Mutating a minibinder against phosphoheptose isomerase

The target is phosphoheptose isomerase.

Target sequence: MTDPEKEADKYLKKVADTINKIDRKKIAQLTDLMLTTYQKNGTIYIFGNGGSAANASHMTGDIIKDYSYGRKKRFKAICLSDNTPALMAYANDVSYEDVFVEQLKNFLDKDDLVIGISGSGNSMNVVKALLYAKEKGAKTVAFCGFDGGKIRGIADLALHAEINDMEVSEDVHLALAHCAKRIISKKIPPEK

Starting minibinder: STAAEEAQQAEDNAELMRLLLQVLMKSDAPADFEVVRKALKAHKKEREEGPTPASREFFRRLRQALRDGDMARAARLLREQ

The predicted pose of the binder on its target:
């Protein structure tokens, strides 16, 4: 018999414990990469599938608005999961594995930052896009869960939710994104 | 010559990434993963520091080992760098 209170406790403890294991140096390194990209007028590309597409879109919106509003110099970000026509056209006409890397080919510069999100770490469209970014000399970040998969080894920096749970991984990834937002808000002086 | 050198370097980089992608698509072996990780780290170092005759020869040999599917040779090259 399922006990809802016990199940809620189990889930919430998994999220909390996983967050507590995150190496704070990795979070600091993420903010350093984002600030370096900003200083160079580069663009931050963020993408993922399913719940990670929602996380990518959310992070991008925060960068466009919360990081930037009221400032003379603004952050630039594009979520490669947001353009439905581009995704559908590439998935239908080329392959779903290419939906992110093909978009990077239109825009990516060596001074940009590329953030791939995959709970399993093995989503091939994320793997391909991160390898392309490395080929072009852009900095790369992976948000991953489980054992980190392929993208943990590919990216310059990995934010790794060490838990065999897709939903816990997604919750932790969004928490880390908000943590980075708070840190950057303190590092970037208010408009004067 | 500088433009030709940059074009050749770009082609070599693209081939390396294609070869590493093929390894990642065809293998789940931890040792092969380690080859990919070390190759990417070495490539990043070369990009940051600039290619040298030694680094160009190293990557030529690494690409050849990967083209040949010789993961043991690729691993040895990376240990000796």
């Amino acid at each position: 018999m399922t006990d809802p209170e016990k199940e809620a406790d189990k889930y919430l403890k998994k999220v909390a414990d996983t967050i507590n294991k995150i190496d704070r140096k990795k979070i600091a390194q993420l903010t350093d990469l984002m600030l370096t990209t900003y200083q160079k007028n580069g663009t931050i590309y963020i993408f993922g599938n399913g719940g990670s597409a929602a996380n990518a879109s959310h992070m991008t919106g925060d960068i466009i608005k919360d990081y930037s509003y009221g400032r003379k110099k603004r952050f630039k970000a594009i979520c490669l999961s947001d353009n439905t026509p581009a995704l559908m056209a590439y998935a239908n006409d080329v392959s779903y594995e290419d939906v992110f890397v093909e978009q990077l080919k239109n825009f990516l510069d060596k001074d940009d930052l590329v953030i791939g999100i995959s709970g399993s770490g093995n989503s091939m469209n994320v793997v391909k896009a991160l390898l392309y970014a490395k080929e072009k000399g852009a900095k790369t970040v992976a948000f991953c869960g489980f054992d980190g998969g392929k993208i943990r080894g590919i990216a310059d920096l990995a934010l790794h939710a060490e838990i065999n749970d897709m939903e816990v991984s997604e919750d932790v990834h969004l928490a880390l994104a908000h943590c980075a937002k708070r840190i950057i808000s303190k590092k970037i002086p208010p408009e004067k | 010559s500088t433009a030709a050198e940059e074009a050749q370097q770009a082609e070599d980089n693209a081939e390396l990434m294609r070869l590493l992608l093929q390894v990642l698509m065809k293998s789940d072996a931890p040792a092969d993963f380690e080859v990919v990780r070390k190759a990417l780290k070495a490539h990043k170092k070369e990009r940051e520091e600039g290619p040298t005759p030694a680094s160009r020869e190293f990557f030529r040999r690494l690409r050849q080992a990967l083209r040949d599917g010789d993961m043991a040779r690729a691993a040895r090259l990376l240990r000796e760098q």

All structures and binding outcomes described here are computed predictions, not measurements.

The first step mutates the binder's leucine 21 to methionine, leucine 40 to phenylalanine and arginine 47 to isoleucine, and is computed to be very unfavorable. Originally, Leu21 and Leu40 both rest on target Leu131, while Arg47 hydrogen bonds to the backbone of target Glu135. Isoleucine cannot supply that bond, and phenylalanine may crowd its site, but the variant cannot be placed reliably and no single mutation can be blamed. The starting design remains the current lead.

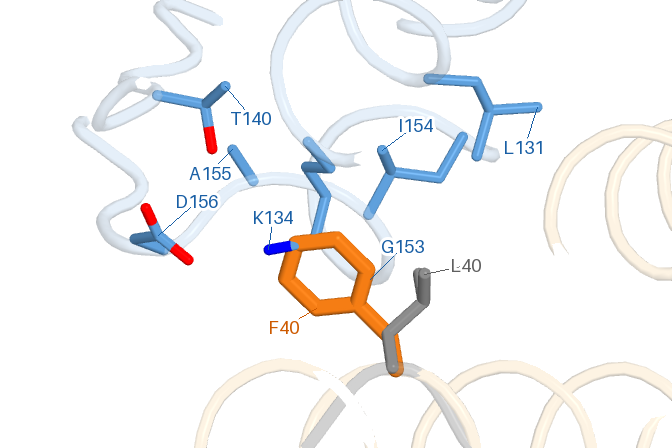
Leucine 40 to phenylalanine, overlaid on the earlier pose, with the old side chain gray, the new one orange and target residues including Leu131, Lys134 and Ile154 blue. These views use one predicted model apiece and draw its polar contacts as dashes; the discussion ignores those that don't recur across predictions.

Mutating leucine 24 to methionine makes the modelled interaction weaker. Leu24 lies against target Lys150 and shares a backbone hydrogen bond with it. The variant's placement is uncertain; since methionine offers the same backbone, side-chain shape is the likelier cause.

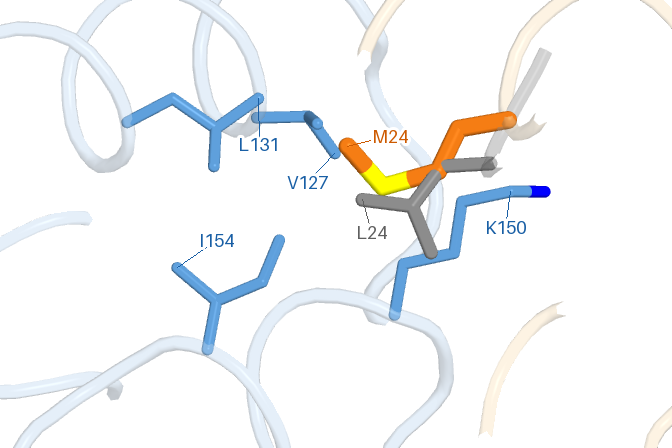
Leucine 24 to methionine, near target Lys150 and Ile154.

Glutamate 48 to aspartate is computed to be about neutral and is not kept. The shorter acid loses the salt bridge to target Lys139, which suggests that this pairing contributes little.

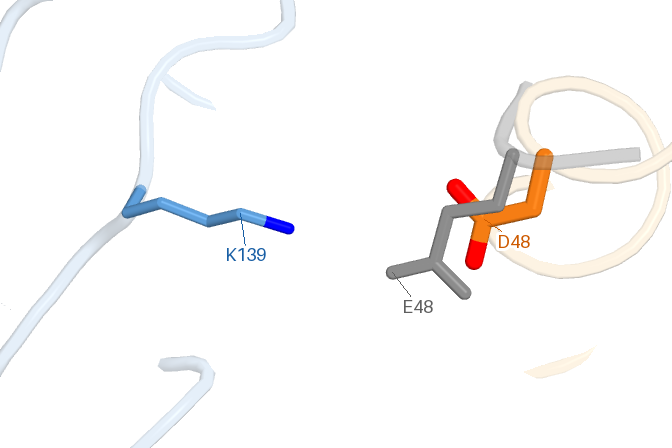
Glutamate 48 to aspartate, with target Lys139.

With leucine 40 to glutamine, the modelled interaction gets much weaker. Leu40, on the binder's second helix, nestles against target Leu131, Lys134 and Ile154. No dependable binding mode emerges for glutamine, probably because its amide would shed water on this largely nonpolar patch without gaining hydrogen bonds in return.

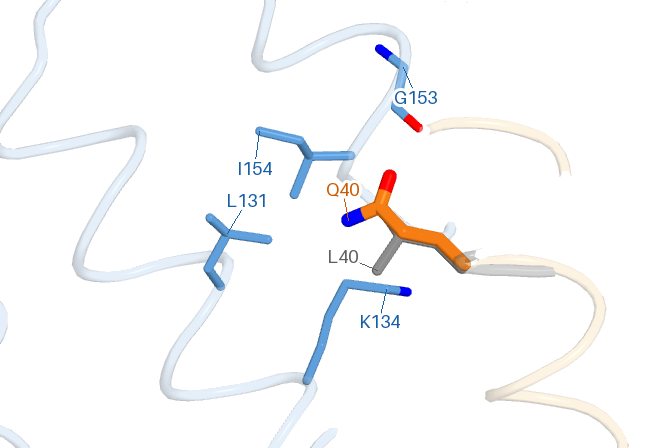
Leucine 40 to glutamine, overlaid on the earlier pose beside target Leu131, Lys134 and Ile154.

The next step combines leucine 24 to lysine, methionine 25 to alanine and arginine 47 to aspartate, and is computed to be strongly unfavorable. The complex is poorly defined, but each mutation has a plausible cost. Lysine brings positive charge toward target Lys150, alanine removes most of the side chain that meets target Met124, and aspartate cannot replace arginine as a donor to the backbone of target Glu135.

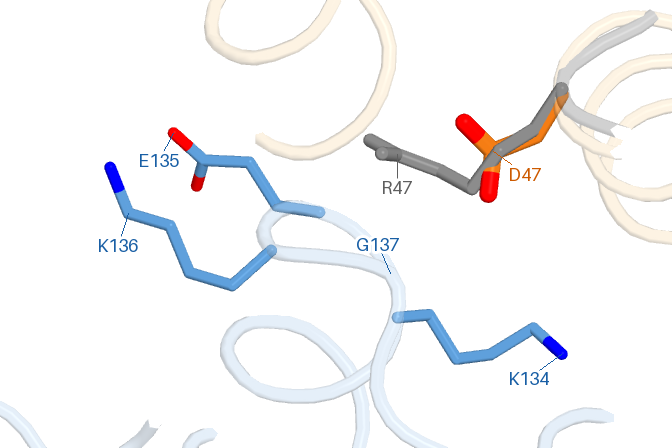
Arginine 47 to aspartate, overlaid on the earlier pose near target Glu135 and Gly137.

Alanine 10 to phenylalanine, asparagine 13 to glutamine and glutamate 48 to arginine together weaken the modelled interaction. Binder Ala10 and Asn13 only graze target Glu135. Added bulk there, or repulsion between the new arginine and target Lys139, could be responsible, though the variant has no clear placement to settle the question.

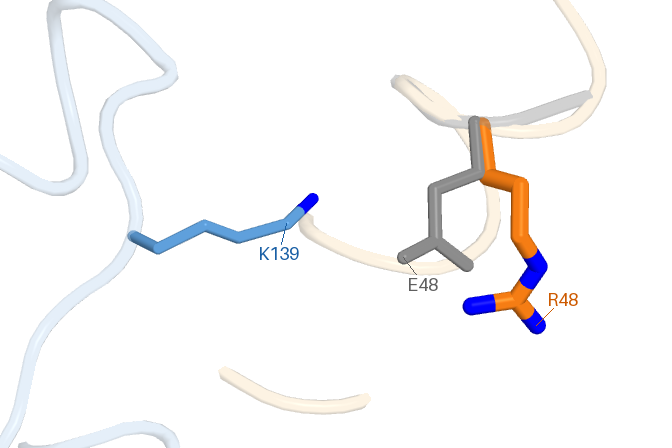
Glutamate 48 to arginine, overlaid on the earlier pose with target Lys139.

Leucine 21 to tyrosine is computed to be favorable, and the variant becomes the current lead. From the binder's first helix, tyrosine preserves leucine's contacts with target Lys128 and Leu131, reaches target Met124 and hydrogen bonds to target Glu97. The site appears to suit a ring that covers nonpolar surface while presenting a hydroxyl to the acid at its edge.

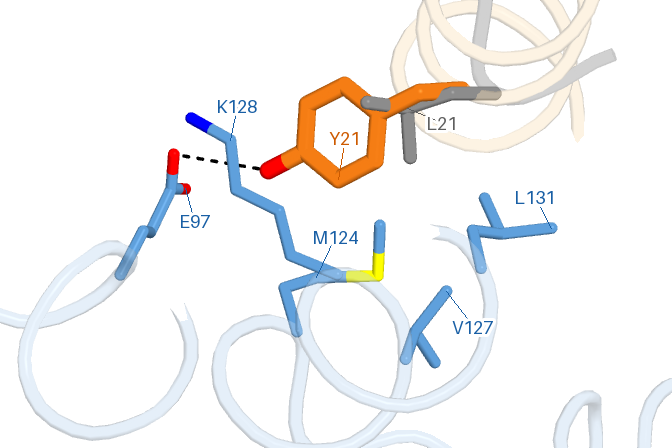
Leucine 21 to tyrosine, among target Glu97, Met124, Lys128 and Leu131.

On mutating alanine 14 to asparagine, the modelled interaction gets far weaker. Ala14 merely brushes target Glu135, so its contacts do not explain a loss this large. The variant cannot be positioned with confidence; limited room or asparagine's poorer helix propensity may contribute.

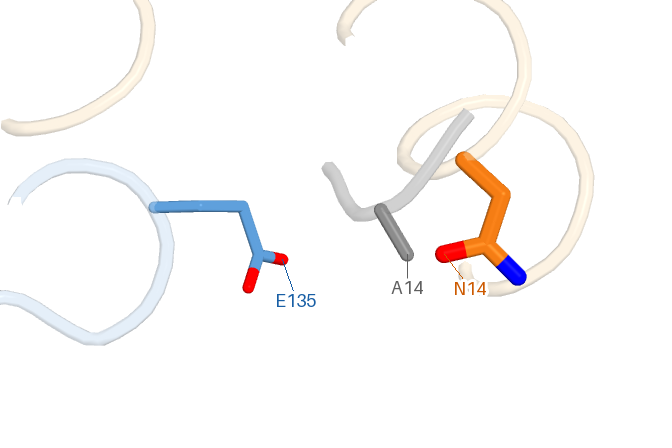
Alanine 14 to asparagine, beside target Glu135.

Asparagine 13 to aspartate, leucine 24 to valine and phenylalanine 33 to aspartate are jointly computed to be very unfavorable. In the current lead, Leu24 and Phe33 both lean on target Lys150, and Phe33 also covers target Gly153. Shrinking one and charging the other may dismantle this packing, while binder Asp13 could repel target Glu135. No reliable complex is obtained.

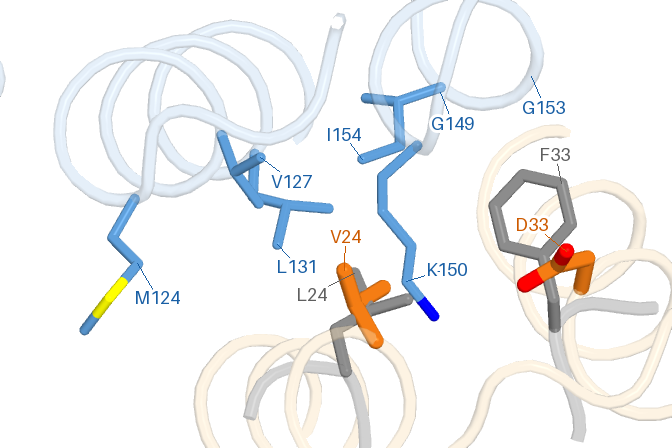
Leucine 24 to valine and phenylalanine 33 to aspartate, near target Lys150, Gly153 and Ile154.

A step mutating alanine 14 to histidine, leucine 24 to tryptophan and serine 27 to glutamine leaves the modelled interaction much weaker. All three side chains grow, the first near target Glu135 and the others near target Lys150. Crowding is a reasonable guess, although the variant's binding mode is unresolved.

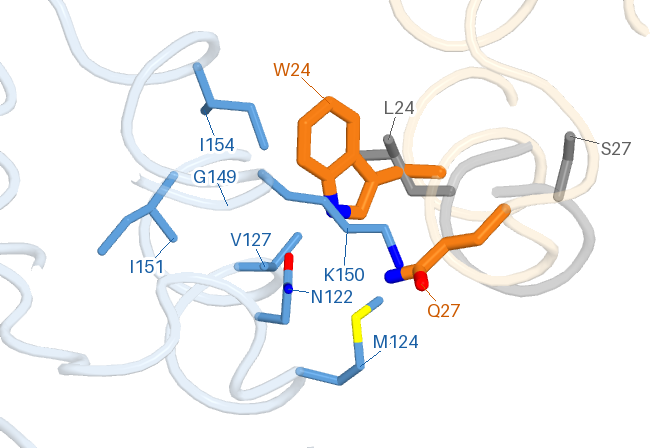
Leucine 24 to tryptophan and serine 27 to glutamine, overlaid on the earlier pose near target Met124, Lys150 and Ile154.

Methionine 17 to lysine is computed to be highly unfavorable. Met17 lies across target Lys134 and Glu135. Lysine is similarly long and flexible, yet yields no well-defined complex, suggesting that a positive charge is poorly tolerated so close to target Lys134.

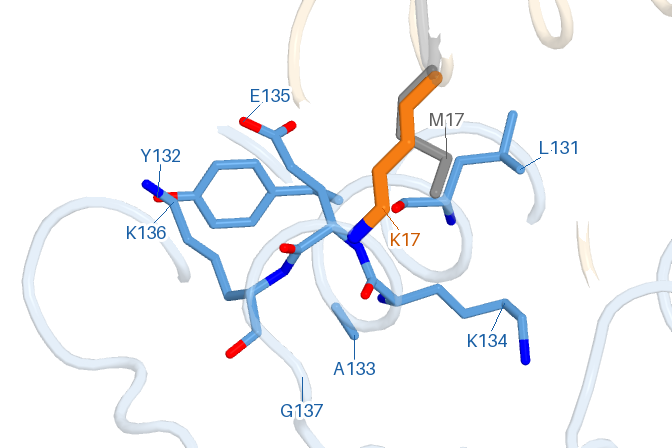
Methionine 17 to lysine, overlaid on the earlier pose beside target Leu131, Lys134 and Glu135.

With tyrosine 21 to histidine, the modelled interaction weakens sharply, and the binder's placement becomes uncertain. The smaller, more polar ring probably neither reaches target Glu97 as tyrosine does nor covers target Leu131 as well as tyrosine or leucine. Tyr21 stays in the current lead.

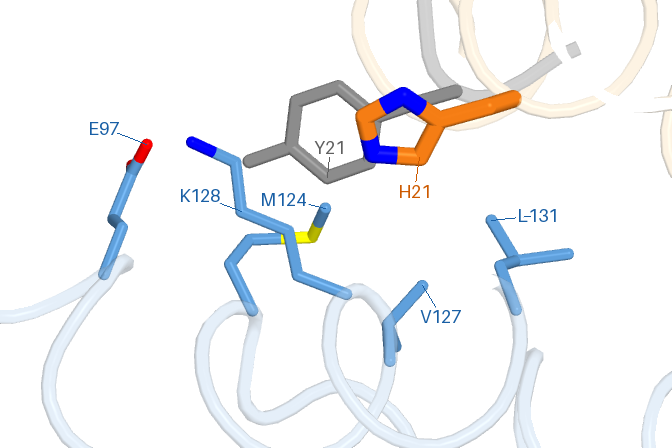
Tyrosine 21 to histidine, among target Glu97, Met124, Lys128 and Leu131.

Mutating histidine 43 to phenylalanine makes the modelled interaction stronger, and the mutation is carried forward. His43, on the binder's second helix, only skims target Lys134 and Glu135, whereas phenylalanine settles against Glu135, presumably on its nonpolar carbons. The gain comes even though binder Met17 loses contact with target Lys134.

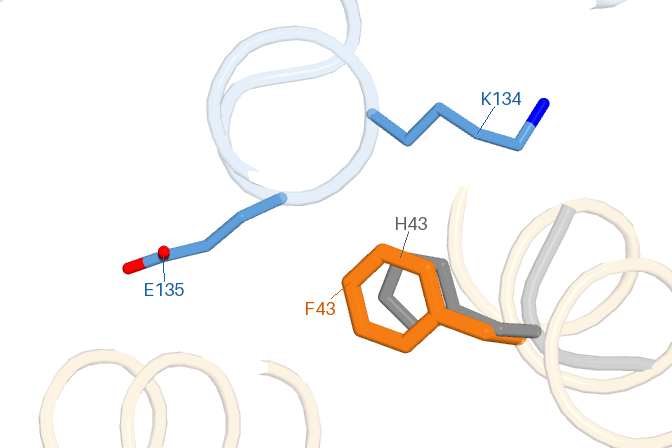
Histidine 43 to phenylalanine, with target Lys134 and Glu135.

Methionine 17 to phenylalanine, glutamine 22 to glutamate and methionine 25 to glutamate are together computed to be favorable, and all three enter the current lead. Where binder Met17 meets only target Glu135, Phe17 also spans target Leu131 and Lys134. Binder position 22 makes no persistent target contact before or after. Binder Glu25 gives up methionine's packing against target Glu97 and Met124 and sets its charge near that same acid, while binder Tyr21 loses a contact with target Val127. These mixed changes do not show where the gain arises.

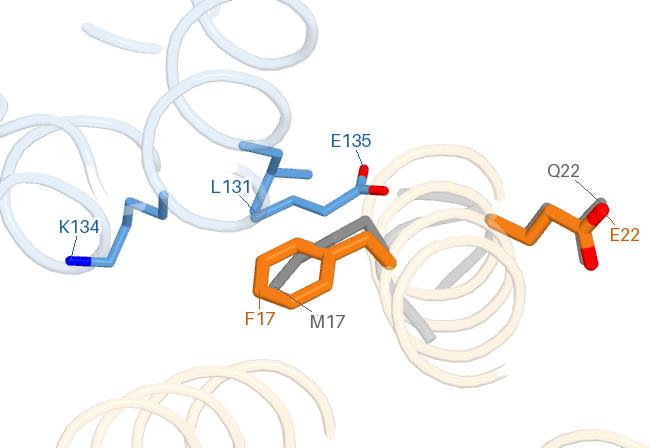
Methionine 17 to phenylalanine and glutamine 22 to glutamate, with target Leu131, Lys134 and Glu135.

After alanine 10 to serine, leucine 40 to aspartate and lysine 44 to isoleucine, the modelled interaction gets weaker. Binder Ser10 and Ile44 make only glancing contacts, though the latter removes a like charge near target Lys139. Binder Asp40 forms a salt bridge with target Lys134 but abandons target Leu131 and Ile154 and approaches the target's Asp156. The lost packing and acid repulsion probably outweigh the bridge, even with binder Tyr21 regaining target Val127.

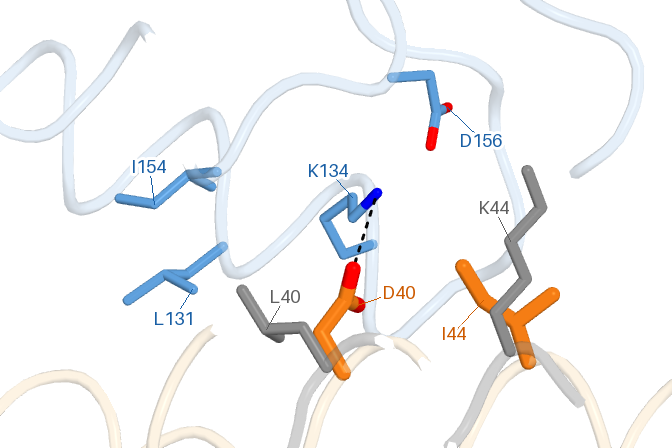
Leucine 40 to aspartate and lysine 44 to isoleucine, near target Leu131, Lys134, Ile154 and Asp156.

Reverting phenylalanine 17 to methionine leaves the modelled interaction essentially unchanged, and the current lead keeps Phe17. Methionine retains contact with target Glu135 but not Leu131 or Lys134. The ring's wider reach therefore seems insufficient to explain the gain from the triple mutation that introduced it.

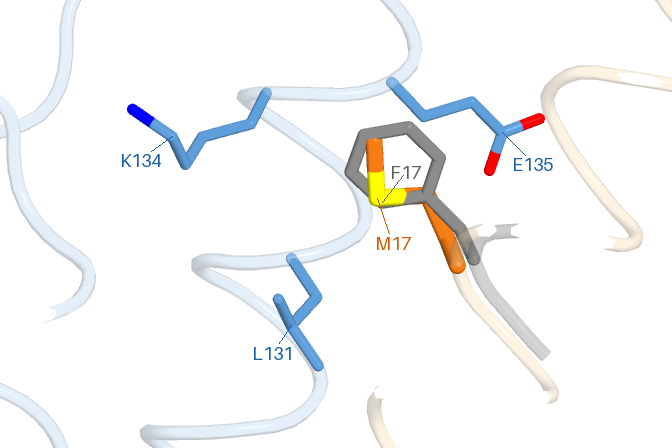
Phenylalanine 17 to methionine, beside target Leu131, Lys134 and Glu135.

Phenylalanine 17 to leucine is computed to be unfavorable and is not kept. Leucine holds target Leu131 and Glu135 but loses Lys134, while binder Tyr21 regains target Val127. Methionine loses more without penalty, so the contacts do not account for the result; leucine's branched shape may fit less well.

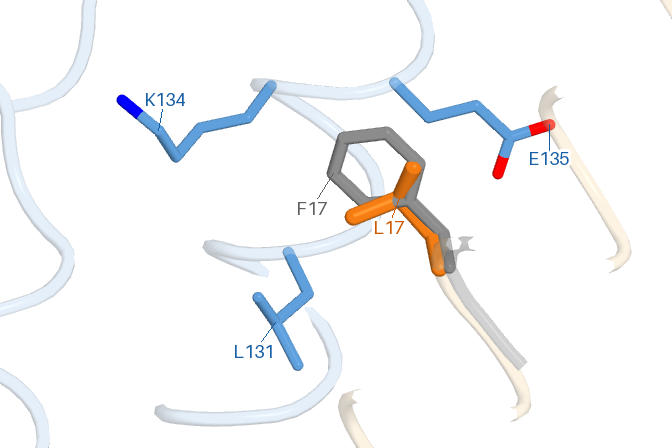
Phenylalanine 17 to leucine, beside target Leu131, Lys134 and Glu135.

The best design overall carries methionine 17 to phenylalanine, leucine 21 to tyrosine, glutamine 22 to glutamate, methionine 25 to glutamate and histidine 43 to phenylalanine. Its modelled interaction is far stronger than that of the start, and its interface is confidently predicted.

Final minibinder: STAAEEAQQAEDNAELFRLLYEVLEKSDAPADFEVVRKALKAFKKEREEGPTPASREFFRRLRQALRDGDMARAARLLREQ

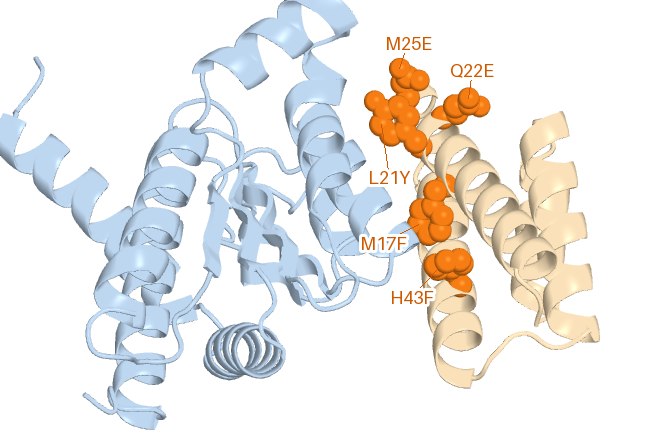
The whole final complex, with the target pale blue, the binder pale orange and side chains that differ from the start as orange spheres.

Against this target, the predictions favor nonpolar coverage of Leu131, Ile154 and the stems of neighboring charged residues. On the binder, that means tyrosine at 21, reaching target Glu97; leucine at 24 and 40; phenylalanine or methionine at 17; and phenylalanine at 43. The best design also retains Phe33 and Arg37 against target Gly153, the salt bridge from Asp28 to target Lys150, and the hydrogen bond from Arg47 to the backbone of target Glu135, although none is tested alone. The predictions disfavor polar replacements for binder Leu40, lysine or leucine at 17, histidine at 21 and even the conservative methionine at 24. They also favor leaving alanine at 14, despite how little it touches the target.